Design review of a minibinder against a Danionella translucida FAST kinase protein

The starting design was a 90-residue helical minibinder set against the FAST kinase leucine-rich domain-containing protein of Danionella translucida, whose sequence here may represent a single domain.

Target sequence: MNVVGKDSPLKLKKQLASKVFSLSSEFTSVDNFYIFSSMANIDVKHTHLLDTCSKKLAENIHDYSFTQLLKVLRCCHEVDYRNYTLFSSISKHMALTIDMCTDQQVLKILQAFEKLIFRPVELLDVFAERIIQEPEYLSVNELLTVLRVFSMANHDLKDKKTEFLSSLMPVIELHLPKMSPGPLLSLAFYLSLMQHFPPKPLEIFLQPRTVECLMQSSQNGPGPYSS

Starting binder sequence: NLKEKKKKILKKMLEIVKIILEAKKSGAKNLGTVIALYRYKKANAKDKKELEEALKKAGLSKKKIKKMLELFEEVEEEEEELEEEEEEEE

In silico complex, binder last:
Amino acid sequence: MNVVGKDSPLKLKKQLASKVFSLSSEFTSVDNFYIFSSMANIDVKHTHLLDTCSKKLAENIHDYSFTQLLKVLRCCHEVDYRNYTLFSSISKHMALTIDMCTDQQVLKILQAFEKLIFRPVELLDVFAERIIQEPEYLSVNELLTVLRVFSMANHDLKDKKTEFLSSLMPVIELHLPKMSPGPLLSLAFYLSLMQHFPPKPLEIFLQPRTVECLMQSSQNGPGPYSS
Amino acid sequence: NLKEKKKKILKKMLEIVKIILEAKKSGAKNLGTVIALYRYKKANAKDKKELEEALKKAGLSKKKIKKMLELFEEVEEEEEELEEEEEEEE
Repeated sequence: MNVVGKDSPLKLKKQLASKVFSLSSEFTSVDNFYIFSSMANIDVKHTHLLDTCSKKLAENIHDYSFTQLLKVLRCCHEVDYRNYTLFSSISKHMALTIDMCTDQQVLKILQAFEKLIFRPVELLDVFAERIIQEPEYLSVNELLTVLRVFSMANHDLKDKKTEFLSSLMPVIELHLPKMSPGPLLSLAFYLSLMQHFPPKPLEIFLQPRTVECLMQSSQNGPGPYSS
Repeated sequence: NLKEKKKKILKKMLEIVKIILEAKKSGAKNLGTVIALYRYKKANAKDKKELEEALKKAGLSKKKIKKMLELFEEVEEEEEELEEEEEEEE
């Protein structure tokens, strides 16, 4: 199945996918997963085959691990395949099993949905509530990724938006003194996208020294880079 | 290399933040929401027209709005490329 490489003519790749589709009624859960990875490996989209595998995957969602579901989403992005029912099923499954996931795992799924231009409403709502309840353990990187996924999603937290941002402000303030100009710029960027303009982060970021430092670090002088 | 690509992304993000803050001082609202809607509605032609009308109501010139959206798309594309390169190093 993977004998055909990425450089093969698209017509040949699609003919192979059509032959595989004729066997789809006999696919196991493992087979359905391999179809997504195989399509990504040869960079081909066969919509009928993927739709069939998606339906079976969604019907048996509990057969798949977090790692397999993340790979499925990433493969869908690689071949530009969109299936609202599949994505919604994965989102709902992750929301229902969120207690079994680390923050990093949830963020990886949310970032995969971001690349697919799909808003995982149920997962975003449940994760926002988890963040509201226990925000203090977020690392700087996790904080920035949380702000990214919520700022980039067009998701209305409605009455919880103020509570969500208020729960994050103490964590933001804790990390502010230690942030280098790059992370500080990312923070300001994501907050501005959410139309939230707290004076403290912006005052620190807009200091001439901070902006000057960022511009100097972006210079391409011959000096060596220190790790 | 990856550090230089990261710096290019940060410079574009800085320019976007400056445009957003400039618009806020001019009384414009909804710029962040408009950018988010752009991502989720850019494949829909009717939503593009609605988005353009919302951007005009934000109080920015057409030139600045176009520049901001172009920078935003470049940041997203370059971040995806950077992430792929970082994964290859693993």

Binder helix 1 lay along a largely hydrophobic stretch of the target that included Leu185, Phe189, Phe197 and Phe205. Helix 2 met the target's Leu193, Asn154 and the segment from Glu114 to Arg119. Helix 4 placed Phe72 against the target's Met152 and Phe189, and its glutamates reached the target's His77, Lys115 and Arg148. All structures were predicted, and every change in binding came from computational assessment of those structures, not from measurement.

1. The step was N30E, in a binder loop where Asn30 had only grazed the target's Gln195. Predicted affinity declined from that of the starting design. Glu30 found no steady partner and the binder shifted: helix 2 made new contacts with the target's Phe197, Gln195 and Met152, while binder Ala36 left Asn154 and Arg39 lost its hydrogen bond to the backbone of target Glu114. The cost may have come from this reseating.

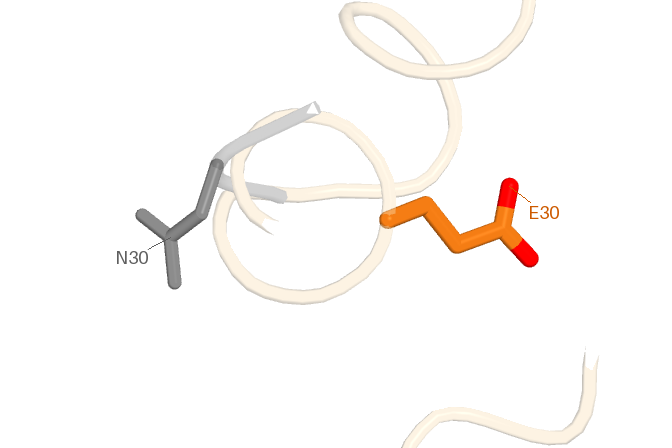
N30E, with the earlier binder laid onto the new pose and no target residue near enough to draw; close-ups show the old side chain in gray, the new in orange and target residues in blue. Throughout, dashed lines are the polar contacts of just the one model drawn; the description keeps to bonds found in a majority of the models.

2. K3N replaced a lysine near the start of helix 1 that had no lasting contact with the target. Binding, as modelled, was impaired. Asn3 made no contact either, and far away binder Tyr40 came off the target's Arg119. Asparagine suits helices less well than lysine, but the contacts offered no clear explanation.

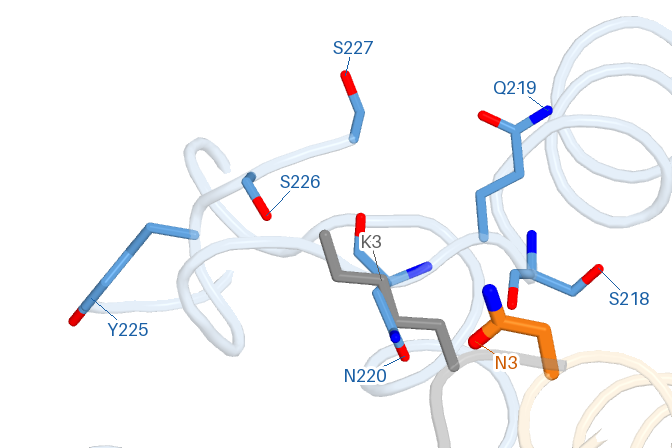
K3N beside target Ser218, Gln219, Asn220 and Tyr225.

3. This step combined E4D, L10T and E79Q. In helix 1, Glu4 had been free of the target and Leu10 had rested on its Gly182, Leu185 and Leu214; in helix 4, Glu79 had formed a salt bridge with its Arg148. In silico, the set left affinity about where it was, and it was not kept. Asp4 stayed free, Thr10 retained both leucines and hydrogen-bonded to target Gln219, and Gln79 only brushed Arg148. Binder Glu83 picked up the salt bridge to Arg148, which may have compensated.

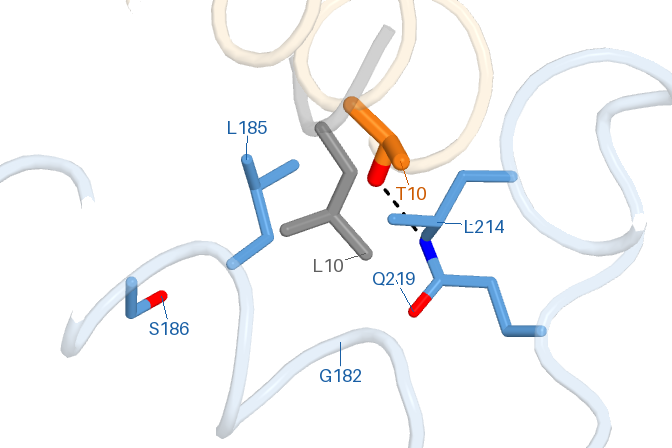
L10T with target Gly182, Leu185, Ser186, Leu214 and Gln219.

4. K24A shortened a helix 1 lysine that had leaned on the target's Phe197. Relative to the working design, still the starting sequence, predicted binding deteriorated. Ala24 continued to touch Phe197, while binder Leu14 gained target Met215 and binder Thr33 hydrogen-bonded to target Asn154. The contacts did not account for the decline, though a lone methyl group may have covered the ring poorly.

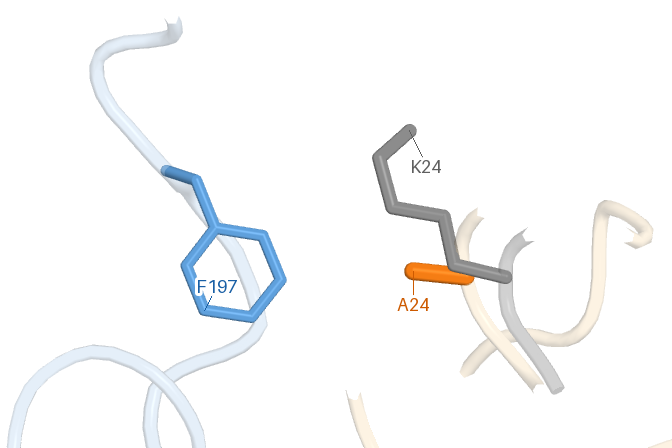
K24A next to target Phe197.

5. A36V enlarged a helix 2 alanine that had sat against the target's Asn154. Computed affinity improved, and the variant became the working design. Val36 kept Asn154 and also reached the target's Met152. Its two extra methyl groups probably filled space that alanine had left open, adding nonpolar contact with the methionine without displacing other contacts.

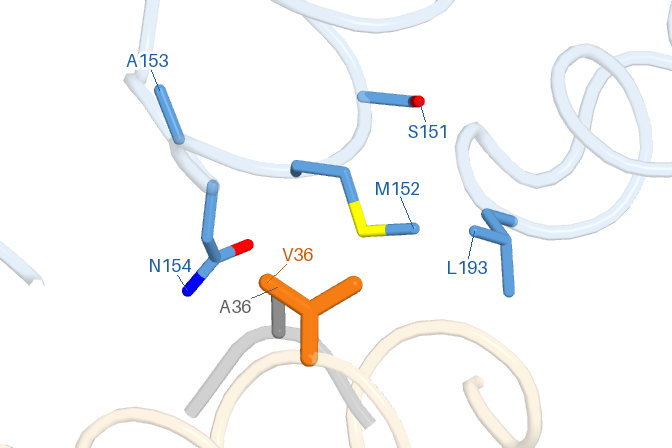
A36V among target Ser151, Met152, Ala153, Asn154 and Leu193.

6. K24N returned to the lysine lying against the target's Phe197. The variant was improved in predicted binding, and Asn24 was carried forward with Val36. Asn24 still touched Phe197. Around it, binder Val17 gained target Ala188, Leu21 gained target Leu202, and the backbone of binder Lys29 hydrogen-bonded to target Gln195. Since alanine had fared worse, removing the charge or shortening the chain was not sufficient; a compact amide may have let this end of helix 1 settle more closely.

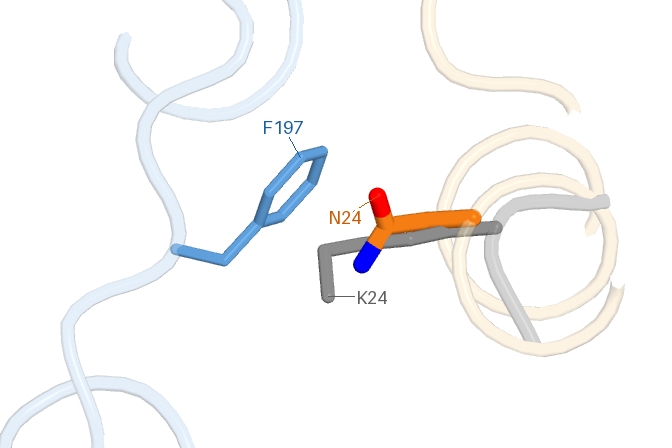
K24N next to target Phe197.

7. R39A, E79Q and E86L came together. Arg39 in helix 2 had hydrogen-bonded to the backbone of target Glu114, Glu79 had paired with target Arg148, and Glu86, late in helix 4, had no steady partner. In silico, the combination lowered affinity sharply. None of the new residues held a contact, the pose moved, and binder Leu21 lost target Leu202. Because E79Q had been tolerated in step 3, the loss of Arg39 was a plausible cause, but it was never tested alone.

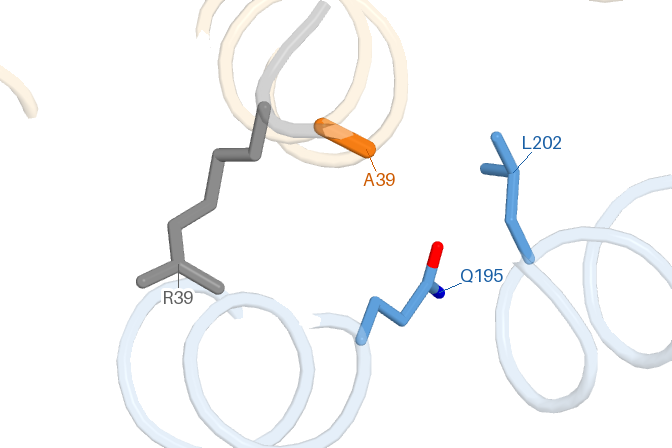
R39A, with the earlier binder laid onto the new pose, and target Gln195 and Leu202.

8. F72I changed the helix 4 phenylalanine that had nestled against the target's Met152 and Phe189. Compared with the working design, modelled binding deteriorated severely. Ile72 held neither residue, and the hydrogen bonds from binder Lys29 to target Gln195 and from binder Tyr40 to the backbone of target Met152 disappeared. Hydrophobicity alone was evidently not enough: the shorter, branched side chain probably lacked the reach and flat face with which the ring had bridged a methionine and another aromatic.

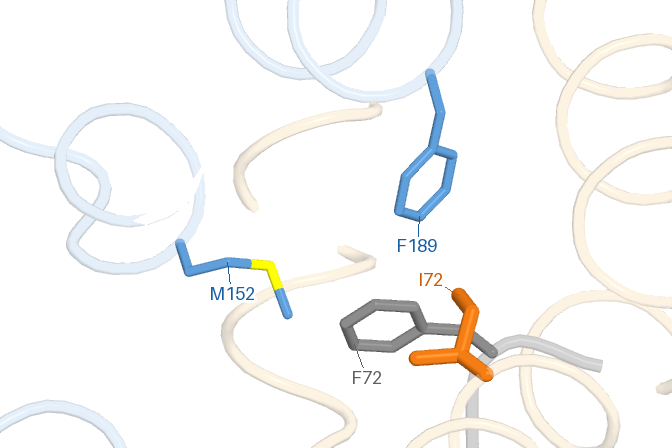
F72I with target Met152 and Phe189.

9. E86Y put an aromatic ring in place of the helix 4 glutamate that had no steady target contact. Predicted affinity showed no real departure from the working design, which was retained. Tyr86 also found no partner, so its larger surface apparently had nothing to bury against.

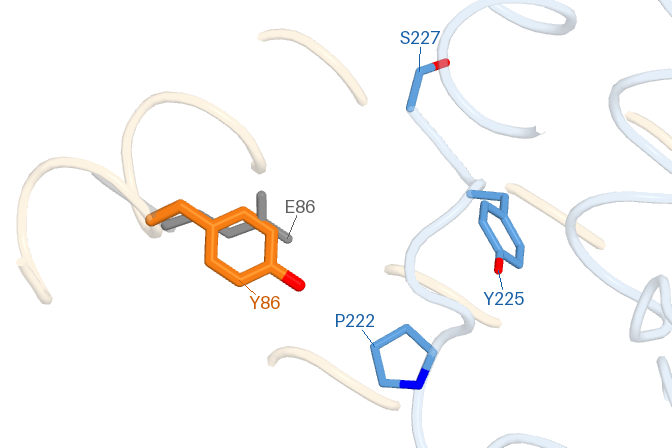
E86Y near target Pro222, Tyr225 and Ser227.

10. The mutations were I20M, E79W and E86H. Ile20 in helix 1 had touched the target's Ser192 and Phe197, Glu79 had bridged to its Arg148, and Glu86 had been unengaged. Binding was heavily impaired in the prediction. Met20 traded Phe197 for target Leu193, Trp79 lay against target Tyr190, and His86 stayed free. Binder Arg39 gained a salt bridge to target Glu114, but the binder's Lys29, Tyr40 and Glu80 lost the target's Gln195, Ala153 and His77, respectively. Repacking at position 20 or bulk at 79 could have unsettled the fit; the step did not separate them.

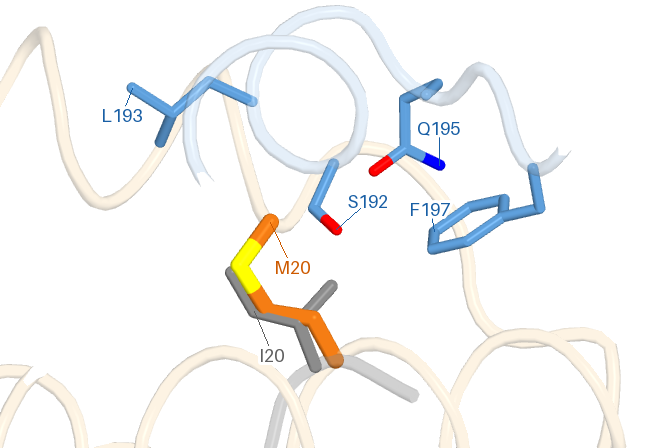
I20M with target Ser192, Leu193, Gln195 and Phe197.

11. E86K reversed the charge of the unpartnered Glu86. In silico, affinity was essentially unaltered, and the mutation was not adopted. Lys86 made no lasting contact, suggesting that no target charge lay close enough for the sign to matter.

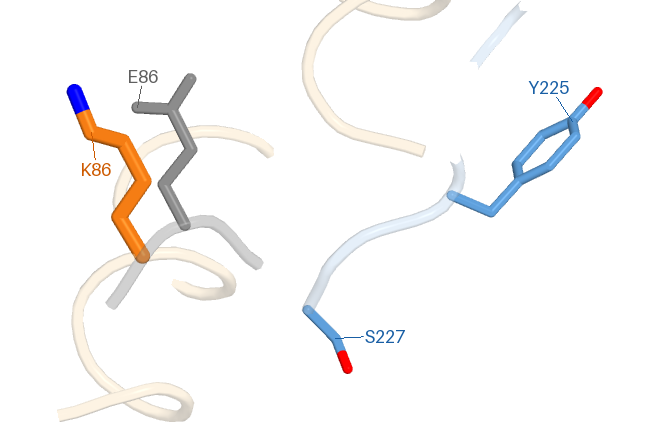
E86K near target Tyr225 and Ser227.

12. This step joined M13H, K29Y and E86A. Met13 in helix 1 had lain on the target's Leu185 and Phe189, the loop residue Lys29 had bonded through its backbone to target Gln195, and Glu86 had touched nothing steadily. Against the working design, predicted binding deteriorated greatly. The variant could not be placed on the target with confidence, so no new contacts could be read. A rigid, polar ring at 13 or an altered loop at 29 might have been responsible, but neither was isolated.

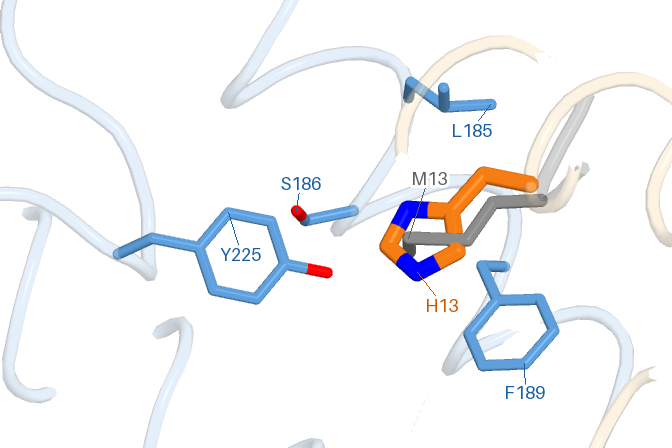
M13H, with the variant laid onto the earlier design's pose, beside target Leu185, Ser186, Phe189 and Tyr225.

13. E86R gave the same free helix 4 position a long side chain able to donate hydrogen bonds. Computed affinity stayed level with the working design, which again stood. Arg86 engaged nothing on the target. Together with tyrosine and lysine, it indicated that this position lay outside the interface.

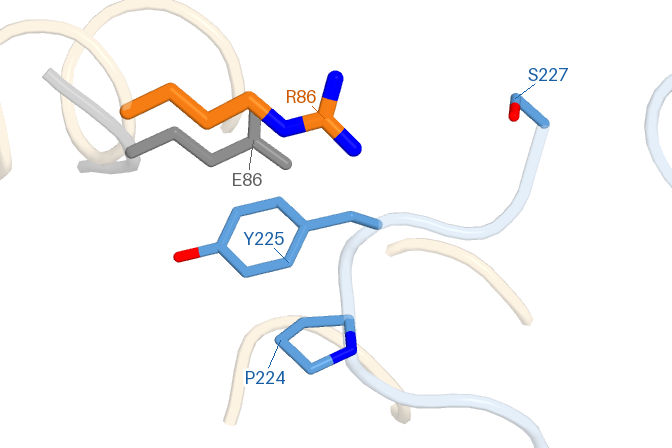
E86R near target Pro224, Tyr225 and Ser227.

14. L31R introduced a charge in helix 2, where Leu31 had made only glancing contact with the target's Gln195. The variant was impaired in modelled binding. Arg31 had no steady partner, although binder Arg39 gained target Met152. The contacts explained little; leucine may have helped support the binder's own fold around the adjoining loop.

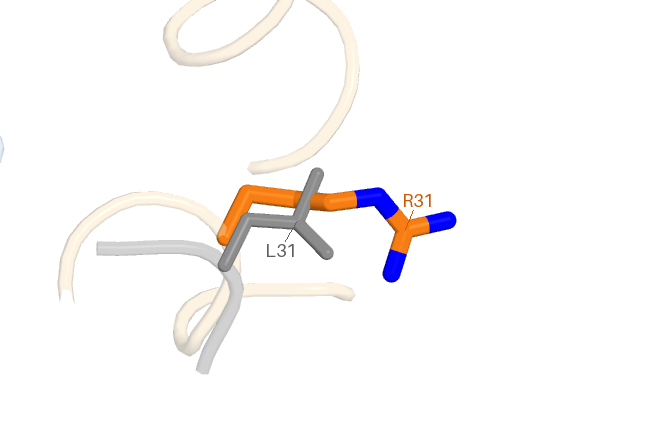
L31R, with no target residue close enough to be drawn.

15. E83M removed the helix 4 carboxylate that had formed a salt bridge with the target's Lys115. In silico, affinity hardly changed, and Glu83 was kept. Met83 only skimmed Lys115. The ion pair was probably worth little, as is common where water competes for both charges.

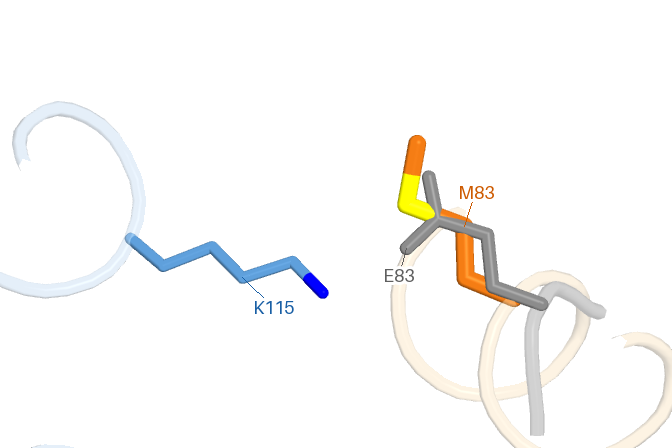
E83M beside target Lys115.

16. I35E placed an acid in helix 2, where Ile35 had pressed against the target's Leu193. Relative to the working design, predicted binding fell steeply. Glu35 left Leu193 and just reached target Asn154. Binder Arg39 lost its bond to the Glu114 backbone, and the binder's Val17 and Tyr40 came off the target's Ala188 and Arg119. A carboxylate is costly to strip of water against a leucine, and losing this hydrophobic contact likely loosened the neighbouring ones.

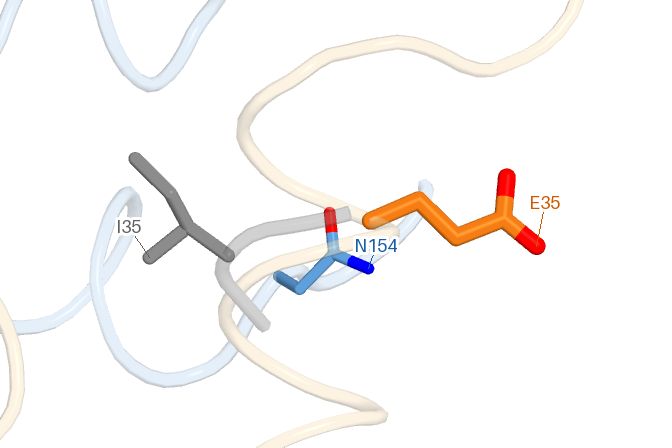
I35E, with the earlier binder laid onto the new pose, and target Asn154.

17. L31F put a ring in place of the helix 2 leucine that had grazed target Gln195. Predicted affinity showed a large decline. Phe31 did reach the target's Phe197, and binder Leu10 gained its Leu214. However, the Lys29 and Tyr40 hydrogen bonds to the target were lost, as was a salt bridge from binder Asp47 to target Arg119. The ring may have won its contact by pushing helix 2 out of position. With arginine also unfavourable, leucine's size and shape seemed to matter here.

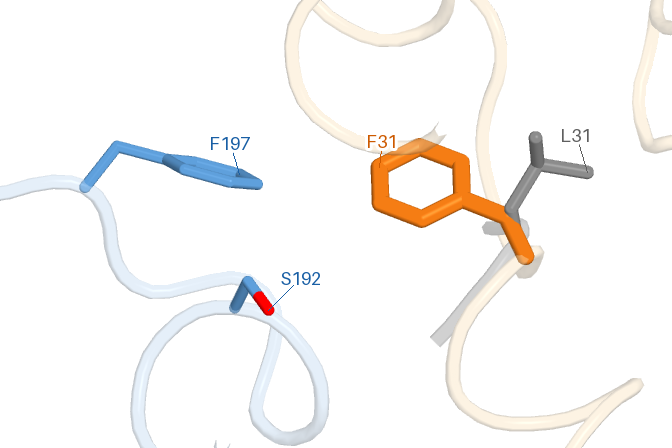
L31F with target Ser192 and Phe197.

18. L10M, M13K and T33K were made together. In helix 1, Leu10 had touched the target's Gly182 and Leu185, and Met13 its Leu185 and Phe189; in helix 2, Thr33 had hydrogen-bonded to its Gln195. Modelled binding was improved, and all three were carried forward. Met10 kept Leu185, Lys13 kept both partners, presumably through its aliphatic stem, and Lys33 lightly touched the target's Asn154, Leu193 and Gln195. The binder's Lys11, Arg39 and Glu83 gained the target's Ser217, Ile117 and Arg148, while Leu21 lost target Leu202 and Glu79 lost Arg148. The gain may have reflected small adjustments across the interface and could not be assigned to any one mutation.

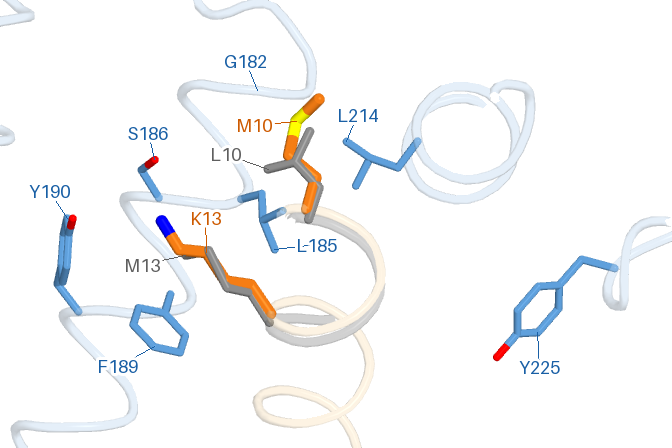
M13K and L10M with target Gly182, Leu185, Ser186, Phe189, Tyr190 and Leu214.

The best design overall came from step 18 and carried L10M, M13K, K24N, T33K and A36V. Its interface was confidently modelled, and it was predicted to bind far better than the starting design.

Final binder sequence: NLKEKKKKIMKKKLEIVKIILEANKSGAKNLGKVIVLYRYKKANAKDKKELEEALKKAGLSKKKIKKMLELFEEVEEEEEELEEEEEEEE

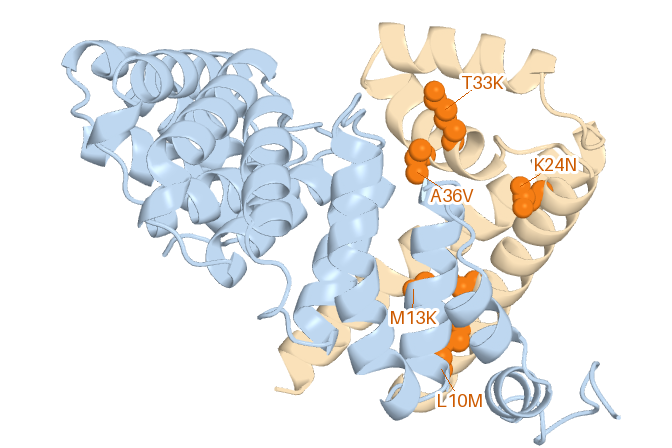
The final complex, with the target in pale blue, the binder in pale orange and the side chains that differ from the start as orange spheres.

For this target, the predictions favoured closely fitted nonpolar packing around its Met152, Phe189 and Leu193. The clearest evidence came from single mutations in the binder, which supported an aromatic ring at 72, a hydrophobic side chain at 35 and valine over alanine at 36. Beside the target's Phe197, asparagine at binder position 24 was preferred to lysine or alanine.

The binder's Leu14, Ile16, Val17, Ile20 and Leu21 covered the hydrophobic stretch from target Leu185 to Met215, and its Arg39 and Tyr40 bonded to target backbone, although none was tested alone. Position 13 accepted a long, flexible chain, either methionine or lysine. The salt bridges from binder positions 79 and 83 appeared less important, and position 86 was indifferent to the single substitutions tried.

The predictions argued against an acid at binder position 30 or 35, isoleucine at 72, arginine or phenylalanine at 31, and asparagine at 3. A new contact was not favoured when it came at the expense of the hydrogen bonds and packing already holding helix 2 in place.